# Side-chain swaps in a nanobody against a YdhG-like protein

The target, a YdhG-like domain-containing protein from Cohaesibacter: MTQSLDKMSKDVEAAFAAFPDPARMALLTVRRWIHEIAGARSDVGAIHEEVKWGQPSFATRPKTGCPIRLGMPKDGRSAALYVPCQSKLIAQLREHYDASPPANWQFEGKRAIHFDPTKPLPETELRHAITLGLTYYSAKRD

The starting nanobody: QVQLQESGGGLVQAGGSLRLSCAASGSITSDTEMGWYRQAPGKQREFVAISWGGDSDYAGSVKGRFTISRDNAKNTVYLQMNSLEPEDTAVYYCNVELNFESYWGQGTQVTVSA

Predicted complex (target, then binder):
Amino acid sequence: MTQSLDKMSKDVEAAFAAFPDPARMALLTVRRWIHEIAGARSDVGAIHEEVKWGQPSFATRPKTGCPIRLGMPKDGRSAALYVPCQSKLIAQLREHYDASPPANWQFEGKRAIHFDPTKPLPETELRHAITLGLTYYSAKRD
Amino acid sequence: QVQLQESGGGLVQAGGSLRLSCAASGSITSDTEMGWYRQAPGKQREFVAISWGGDSDYAGSVKGRFTISRDNAKNTVYLQMNSLEPEDTAVYYCNVELNFESYWGQGTQVTVSA
């Protein structure tokens, strides 16, 4: 079954179009997962998309989570999911996956998860990270 | 609550240099994301530069000419603009991301004459 995705603004559409394939297609897939997760959960606010720091950015309204940004690291080949370095999300994910690191998954500092868009995406683990991001403030209410 | 005050804008000849400052009030830390956007008349506001948790990044059109830096003791971010071109003419806005909210300054005009 195909879910209808929210219409992109022209600046967000342009930001995705600027990514080369296969990164563009992988990042659009991650965008779809962000909307699916938000639409399926009552503890996640509506997704507001914009371009922030030159990257597609996803915030929640009301603020149930931290912003998620999508882009490419400076290596020009990887795709990445970014979160604010002020969050504890990357540290929490590092601890969670310490004993069993996901395939196709590299942490960068306090703010990024990198993945190779030419390989199968780590869907379960990326959905987990997205869920933690979108519920960053609301998780204790469940 | 963050209040932002930009300064350092003005009129400059093409090829010249200018340094913008943005002083922030409130509970700013070294991990606070701070940066610059600009808006030319009739155009959308566009990203210029960000200081990003000890890292930095730039729009392609300004790489190599503009440098962002910070003075954490003064809660101030700077934008050094070298080799200015008429196309750099815009209102420059400081941006701070704190507690996952965006804060914006009132803007400072930069005008680059041919």

The target site spans strand residues such as K52, R69 and R111, loop residues including W53, K63, P67, K74, P84 to S87 and K110, and helical Y136 and Y137. Numbering is sequential along each chain, with no antibody scheme. Every structure and binding effect described here is computed, not measured.

## E to G at position 97

Problem: Does swapping E to G at binder position 97, in CDR3, weaken or strengthen the predicted grip?

Solution: It weakens it. E97 forms a salt bridge with target K52, rests against K52 and W53, and hydrogen-bonds through its backbone to Q86. Glycine offers neither charge nor side chain, which may explain why no reliable pose emerges.

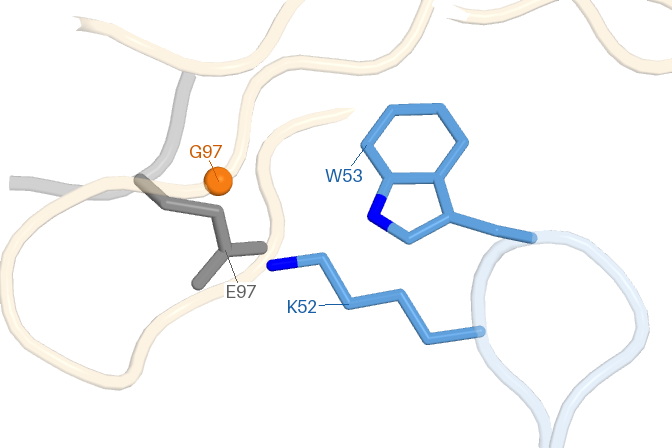
Binder E97G by target K52 and W53, with the old side chain gray, the new orange and target residues blue. Throughout, dashed lines are the polar contacts of just the one model drawn; a bond that most other predictions lack is treated as absent in the text.

## T to L at position 32, F to R at position 100

Problem: What do T to L at binder position 32 and F to R at position 100 do to engagement?

Solution: Predicted engagement weakens. T32 only grazes target Q86, whereas F100 nestles among C66, P67, P84, S87, Y136 and Y137. Arginine seems ill suited to that largely nonpolar patch, but the pose is uncertain and either swap could be responsible.

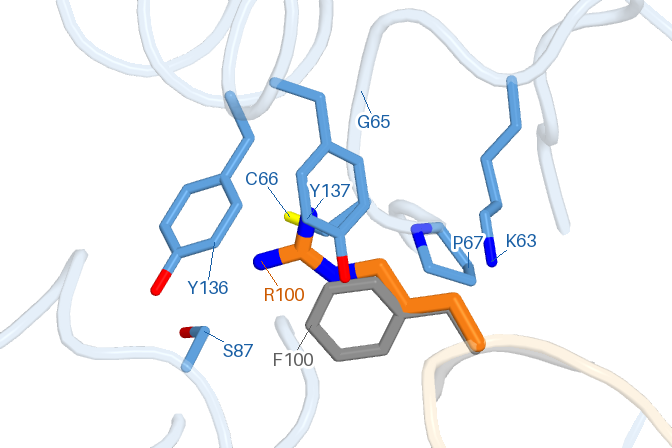
Binder F100R, overlaid on the earlier pose, near target P67, Y136 and Y137.

## S to Q at position 102

Problem: If we swap S to Q at binder position 102, do we lose affinity?

Solution: Yes, predicted affinity falls. S102 hydrogen-bonds to target K52. Glutamine can make such bonds too, but may be too long here; the model finds no dependable placement.

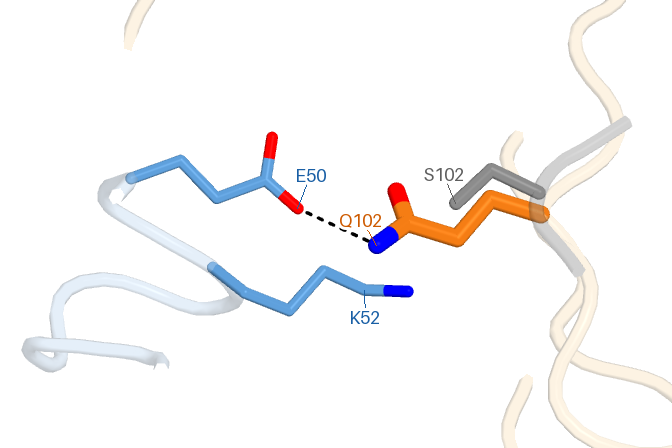
Binder S102Q near target E50 and K52.

## D to G at position 31, I to L at position 50

Problem: Do D to G at binder position 31 and I to L at position 50 loosen or tighten the grip?

Solution: They are predicted to loosen it. D31 pairs with target K110 and touches C85, while I50 leans on W53. One swap removes a charge and the other reshapes a nonpolar contact. The pose is uncertain, and their effects cannot be separated.

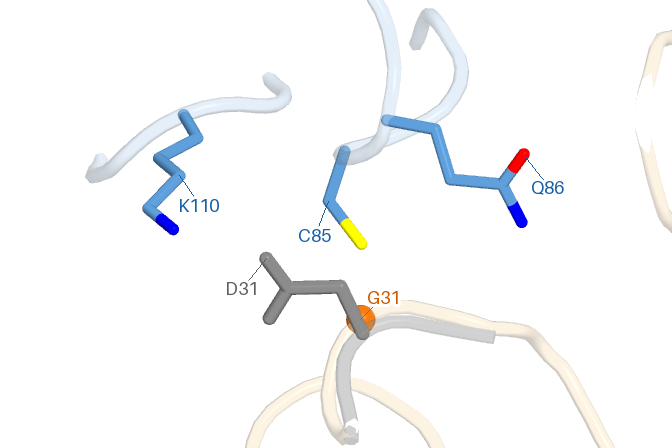
Binder D31G, overlaid on the earlier pose, near target C85, Q86 and K110.

## N to E at position 95

Problem: Predict how N to E at binder position 95 affects engagement.

Solution: Engagement is probably stronger than at the start. N95 hydrogen-bonds to target K52 and touches W53; glutamate makes a salt bridge with K52 and a hydrogen bond to W53. Binder E97 also turns from K52 to pair with R69. Extra negative charge plausibly suits these basic residues, and this becomes the best design so far.

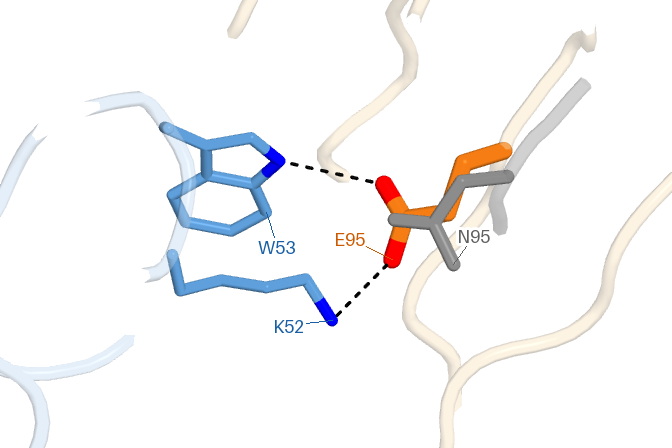
Binder N95E beside target K52 and W53.

## E to R at position 97

Problem: Does E to R at binder position 97 cost affinity?

Solution: Yes, computed affinity drops below that of the best design so far. The glutamate's links to target W53, R69 and Q86 disappear, and the nanobody docks differently, with R97 bonding to W105 and Q106. A positive charge is probably unwelcome near K52 and R69.

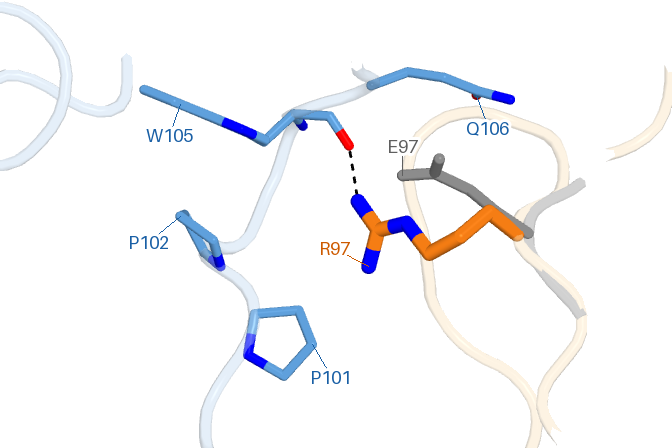
Binder E97R near target W105 and Q106, with the old binder overlaid on the new pose.

## G to T at position 53, E to D at position 97

Problem: Do G to T at binder position 53 and E to D at position 97 weaken or strengthen the grip?

Solution: They strengthen the modelled grip, and both are kept. The shorter D97 pairs with target K52 instead of R69, retaining the W53 and Q86 contacts. Binder G53 only brushes target C85, and threonine finds no lasting partner. The gain comes even though binder E33 loses its bridge to target R69 and binder D55 nears the like-charged target E108. Neither swap can be credited alone.

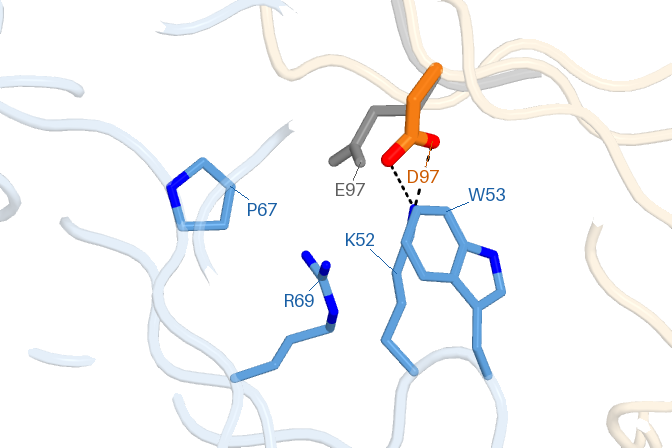
Binder E97D among target K52, W53, P67 and R69.

## N to G at position 99

Problem: What follows for engagement from N to G at binder position 99?

Solution: Predicted engagement is much weaker. The backbone of N99 hydrogen-bonds to target K63 and Q86, whereas glycine merely skims P67 and P84. The pose shifts, and binder E33 and W52 lose hold of target C85. Glycine's flexibility may unsettle the loop shape those backbone bonds need.

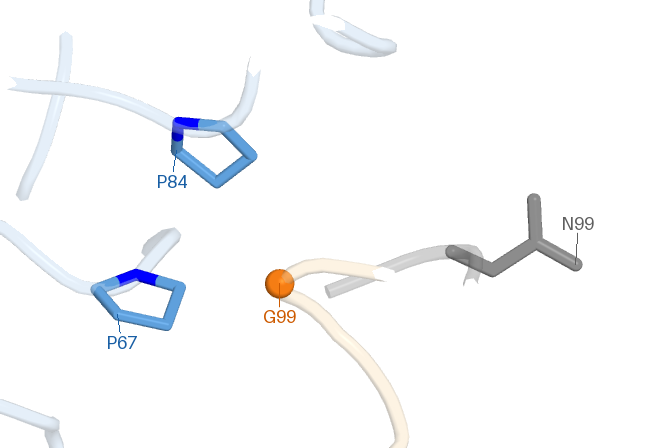
Binder N99G near target P67 and P84, with the old binder overlaid on the new pose.

## W to Y at position 52

Problem: If we swap W to Y at binder position 52, in CDR2, does affinity suffer?

Solution: No, predicted affinity rises, and the swap stays. Tryptophan lies against target C85 and R111. Tyrosine keeps R111, reaches target W53 and hydrogen-bonds to R69, while binder T53 settles against C85. A smaller ring with a polar tip seems to fit this mixed aromatic and basic surface.

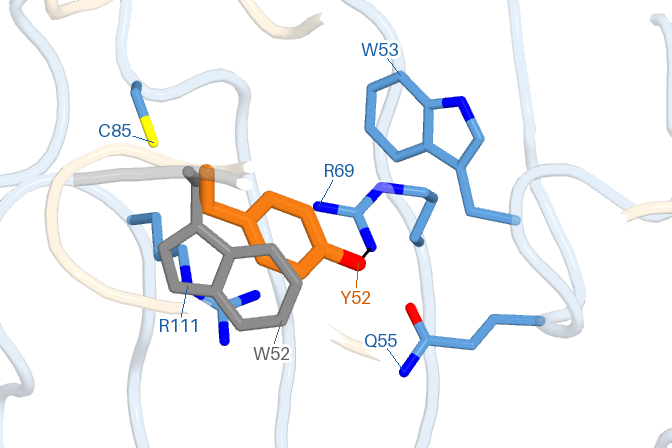
Binder W52Y among target W53, R69, C85 and R111.

## D to Q at position 31

Problem: Does D to Q at binder position 31 loosen or tighten the grip?

Solution: It greatly loosens the predicted grip, leaving no trustworthy pose. D31 sits against target C85, Q86 and K110 and forms a salt bridge with the lysine. Glutamine is polar but neutral and longer, so the short acid probably matters.

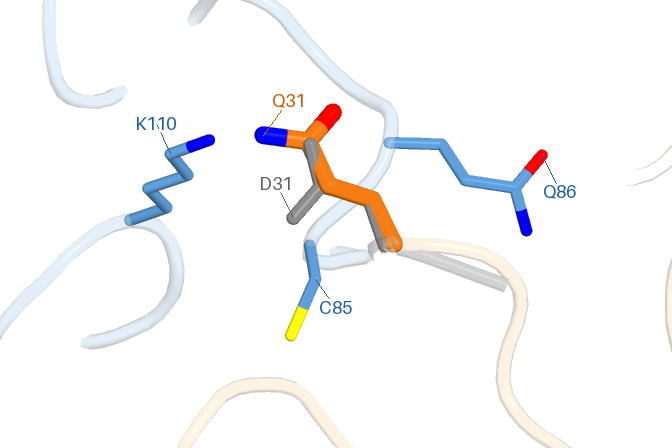
Binder D31Q, overlaid on the earlier pose, near target C85, Q86 and K110.

## E to D at position 33

Problem: Predict the effect on engagement of E to D at binder position 33.

Solution: Engagement is probably weaker. E33 touches target W53 and C85 and hydrogen-bonds to Q86 and the C85 backbone. Aspartate keeps only W53, and binder D97 loses its backbone bond to Q86. With charge unchanged, the likely trouble is reach.

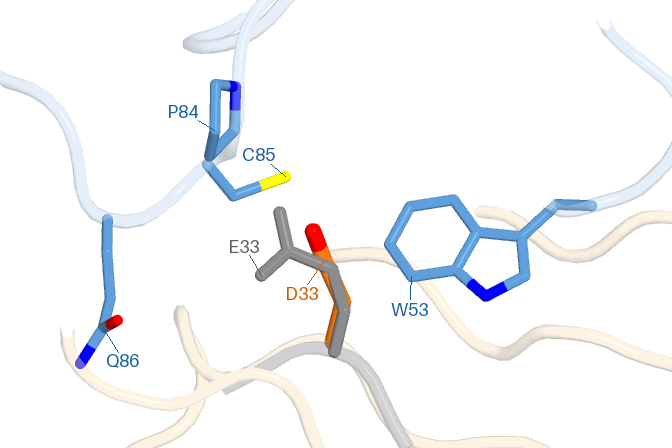
Binder E33D near target W53, P84, C85 and Q86.

## Y to K at position 52

Problem: Do we lose affinity with Y to K at binder position 52?

Solution: Yes, computed affinity falls sharply. Lysine gives up tyrosine's contacts with target W53 and R69 and puts a positive charge beside R111. Binder T53 gains a backbone bond to R111, but binder E33 releases C85 and Q86. Repulsion and the missing ring probably both contribute.

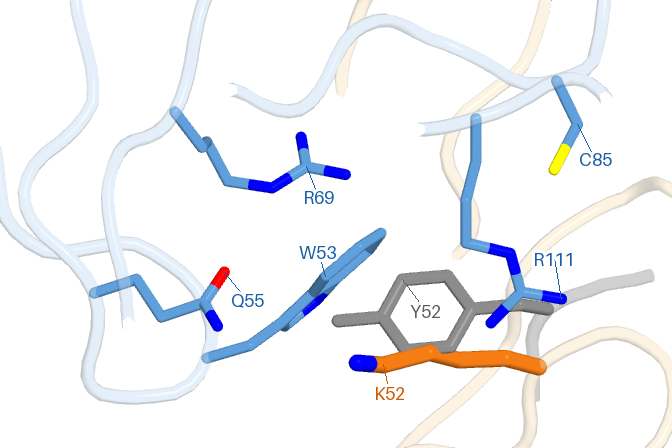
Binder Y52K among target W53, R69, C85 and R111.

## T to N at position 32, F to M at position 100

Problem: Do T to N at binder position 32 and F to M at position 100 weaken or strengthen the grip?

Solution: They weaken it greatly in the model. Position 32 grazes target Q86 either way. Methionine keeps most of the ring's neighbors and adds a backbone bond to Q86, but loses Y136, while binder T53 leaves C85. These modest changes do not fully explain the drop.

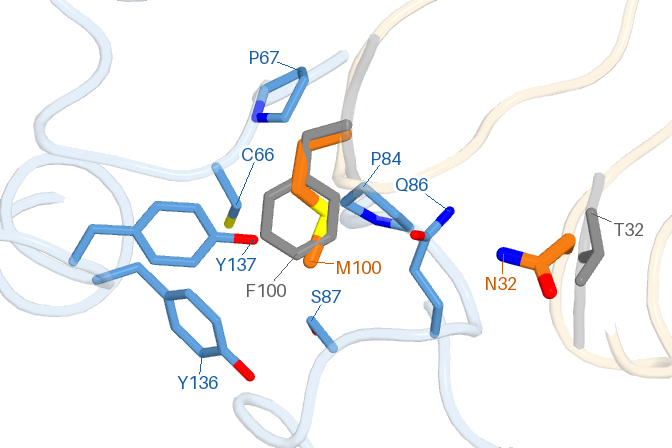
Binder F100M and T32N, with target residues including P67, P84, Q86 and Y136.

## D to S at position 31, S to W at position 102

Problem: How does engagement respond to D to S at binder position 31 and S to W at position 102?

Solution: It is predicted to be far weaker, with no settled pose. Serine cannot replace the salt bridge to target K110, and bulky tryptophan displaces the hydroxyl that bonds to K52. Either loss could be to blame.

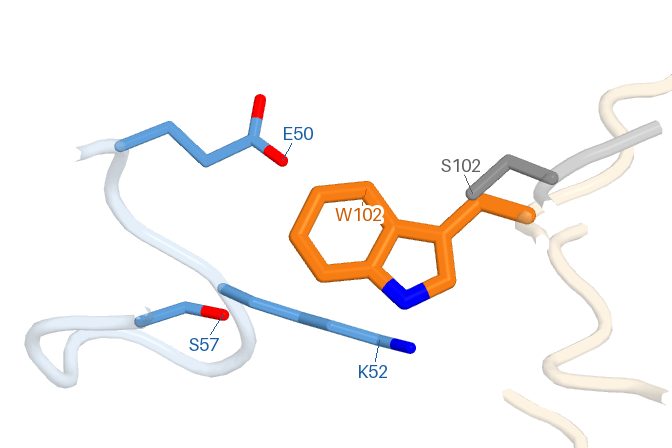
Binder S102W near target E50, K52 and S57.

## F to M at position 100

Problem: Does F to M at binder position 100, by itself, cost affinity?

Solution: Yes, predicted affinity falls steeply. Methionine still meets target P84, S87 and Y136 and adds a backbone bond to Q86, but misses C66, P67 and Y137. Binder Y52 and E33 also lose contacts. A flat, rigid ring apparently fills this patch of prolines and tyrosines better than a flexible chain.

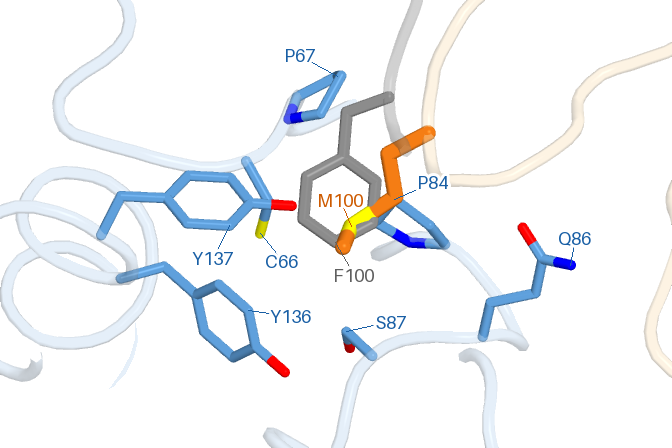
Binder F100M among target C66, P67, P84, Y136 and Y137.

## S to Y at position 56, L to V at position 98

Problem: Do S to Y at binder position 56 and L to V at position 98 loosen or tighten the grip?

Solution: They tighten the predicted grip, and both carry forward. Position 56 keeps its backbone hydrogen bond to target K74, and position 98 still only brushes Q86. The contacts do not explain the gain or show which swap matters.

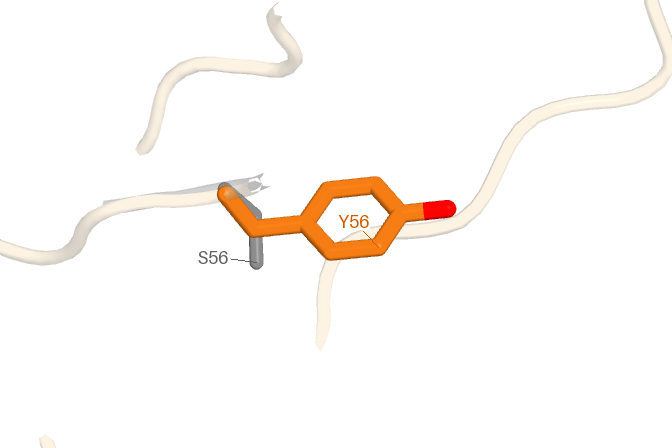
Binder S56Y, with no target residue close enough to draw.

## E to A at position 33, S to K at position 102

Problem: Predict engagement after E to A at binder position 33 and S to K at position 102.

Solution: It is probably much weaker, and the pose becomes uncertain. Alanine cannot make glutamate's hydrogen bonds to target C85 and Q86, while lysine brings a positive charge toward target K52. Both are plausible causes.

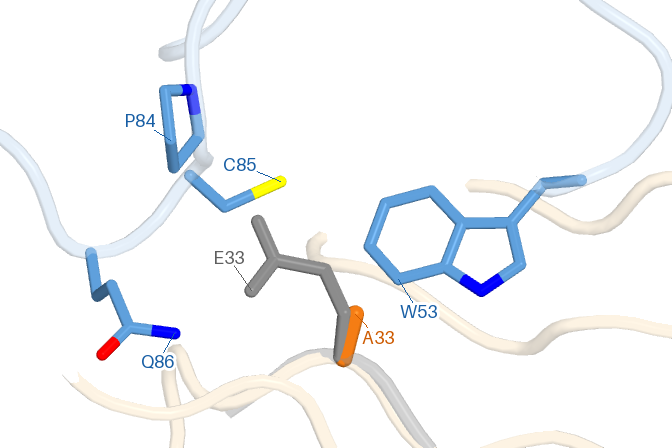
Binder E33A, overlaid on the earlier pose, near target W53, P84, C85 and Q86.

## Y to D at position 52, F to M at position 100

Problem: If we swap Y to D at binder position 52 and F to M at position 100, do we lose affinity?

Solution: Yes, the predicted loss is large, with no credible pose. One ring leaves target W53, R69, C85 and R111, and the other leaves the proline and tyrosine patch. Methionine already fares badly alone, so aspartate's share is unknown.

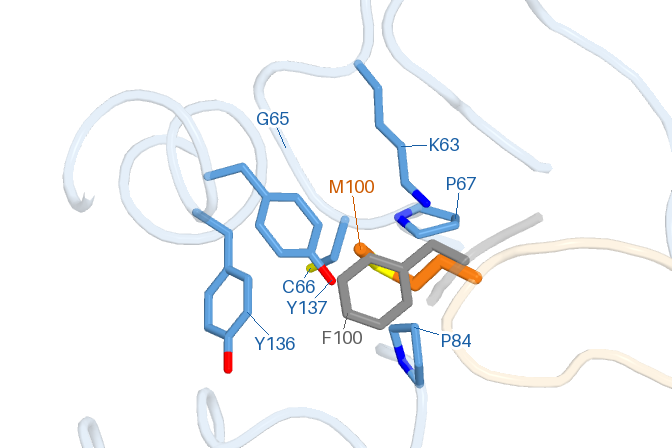
Binder F100M near target C66, P67, P84, Y136 and Y137.

## The best design overall

The best design carries W to Y at position 52, G to T at 53, S to Y at 56, N to E at 95, E to D at 97 and L to V at 98. It is predicted to bind far better than the start, with a confidently modelled interface.

Its sequence: QVQLQESGGGLVQAGGSLRLSCAASGSITSDTEMGWYRQAPGKQREFVAISYTGDYDYAGSVKGRFTISRDNAKNTVYLQMNSLEPEDTAVYYCEVDVNFESYWGQGTQVTVSA

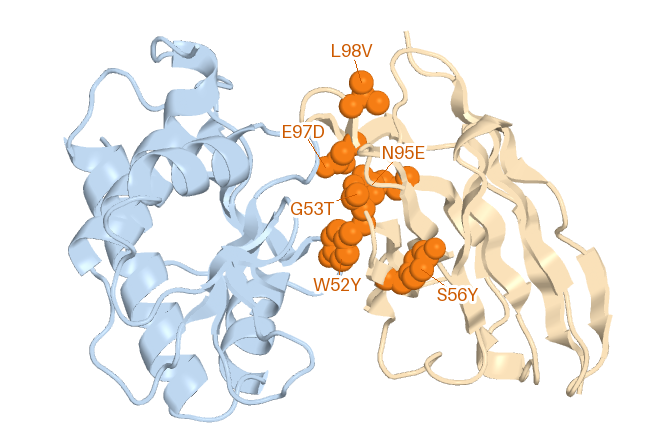
The final complex, target pale blue and binder pale orange, with side chains that differ from the start as orange spheres.

## What this target wants

The predictions favor acids facing the target's basic residues: binder E95 and D97 at K52, and D31 at K110. Binder D55 and E101 add bridges to target K74, R111 and K63, though neither is varied here. Length counts too, with glutamate preferred at binder position 33 to reach target C85 and Q86.

They also favor aromatic rings: binder F100 in the proline and tyrosine patch, and binder Y52 among target W53, R69 and R111. Binder Y37, F47 and I50 gather around target W53, while binder N99 and the small S102 supply hydrogen bonds.

On the binder, the models argue against positive charge at 52 or 97, glycine at 97 or 99, larger side chains at 102, and giving up the acid at 31 or the ring at 100.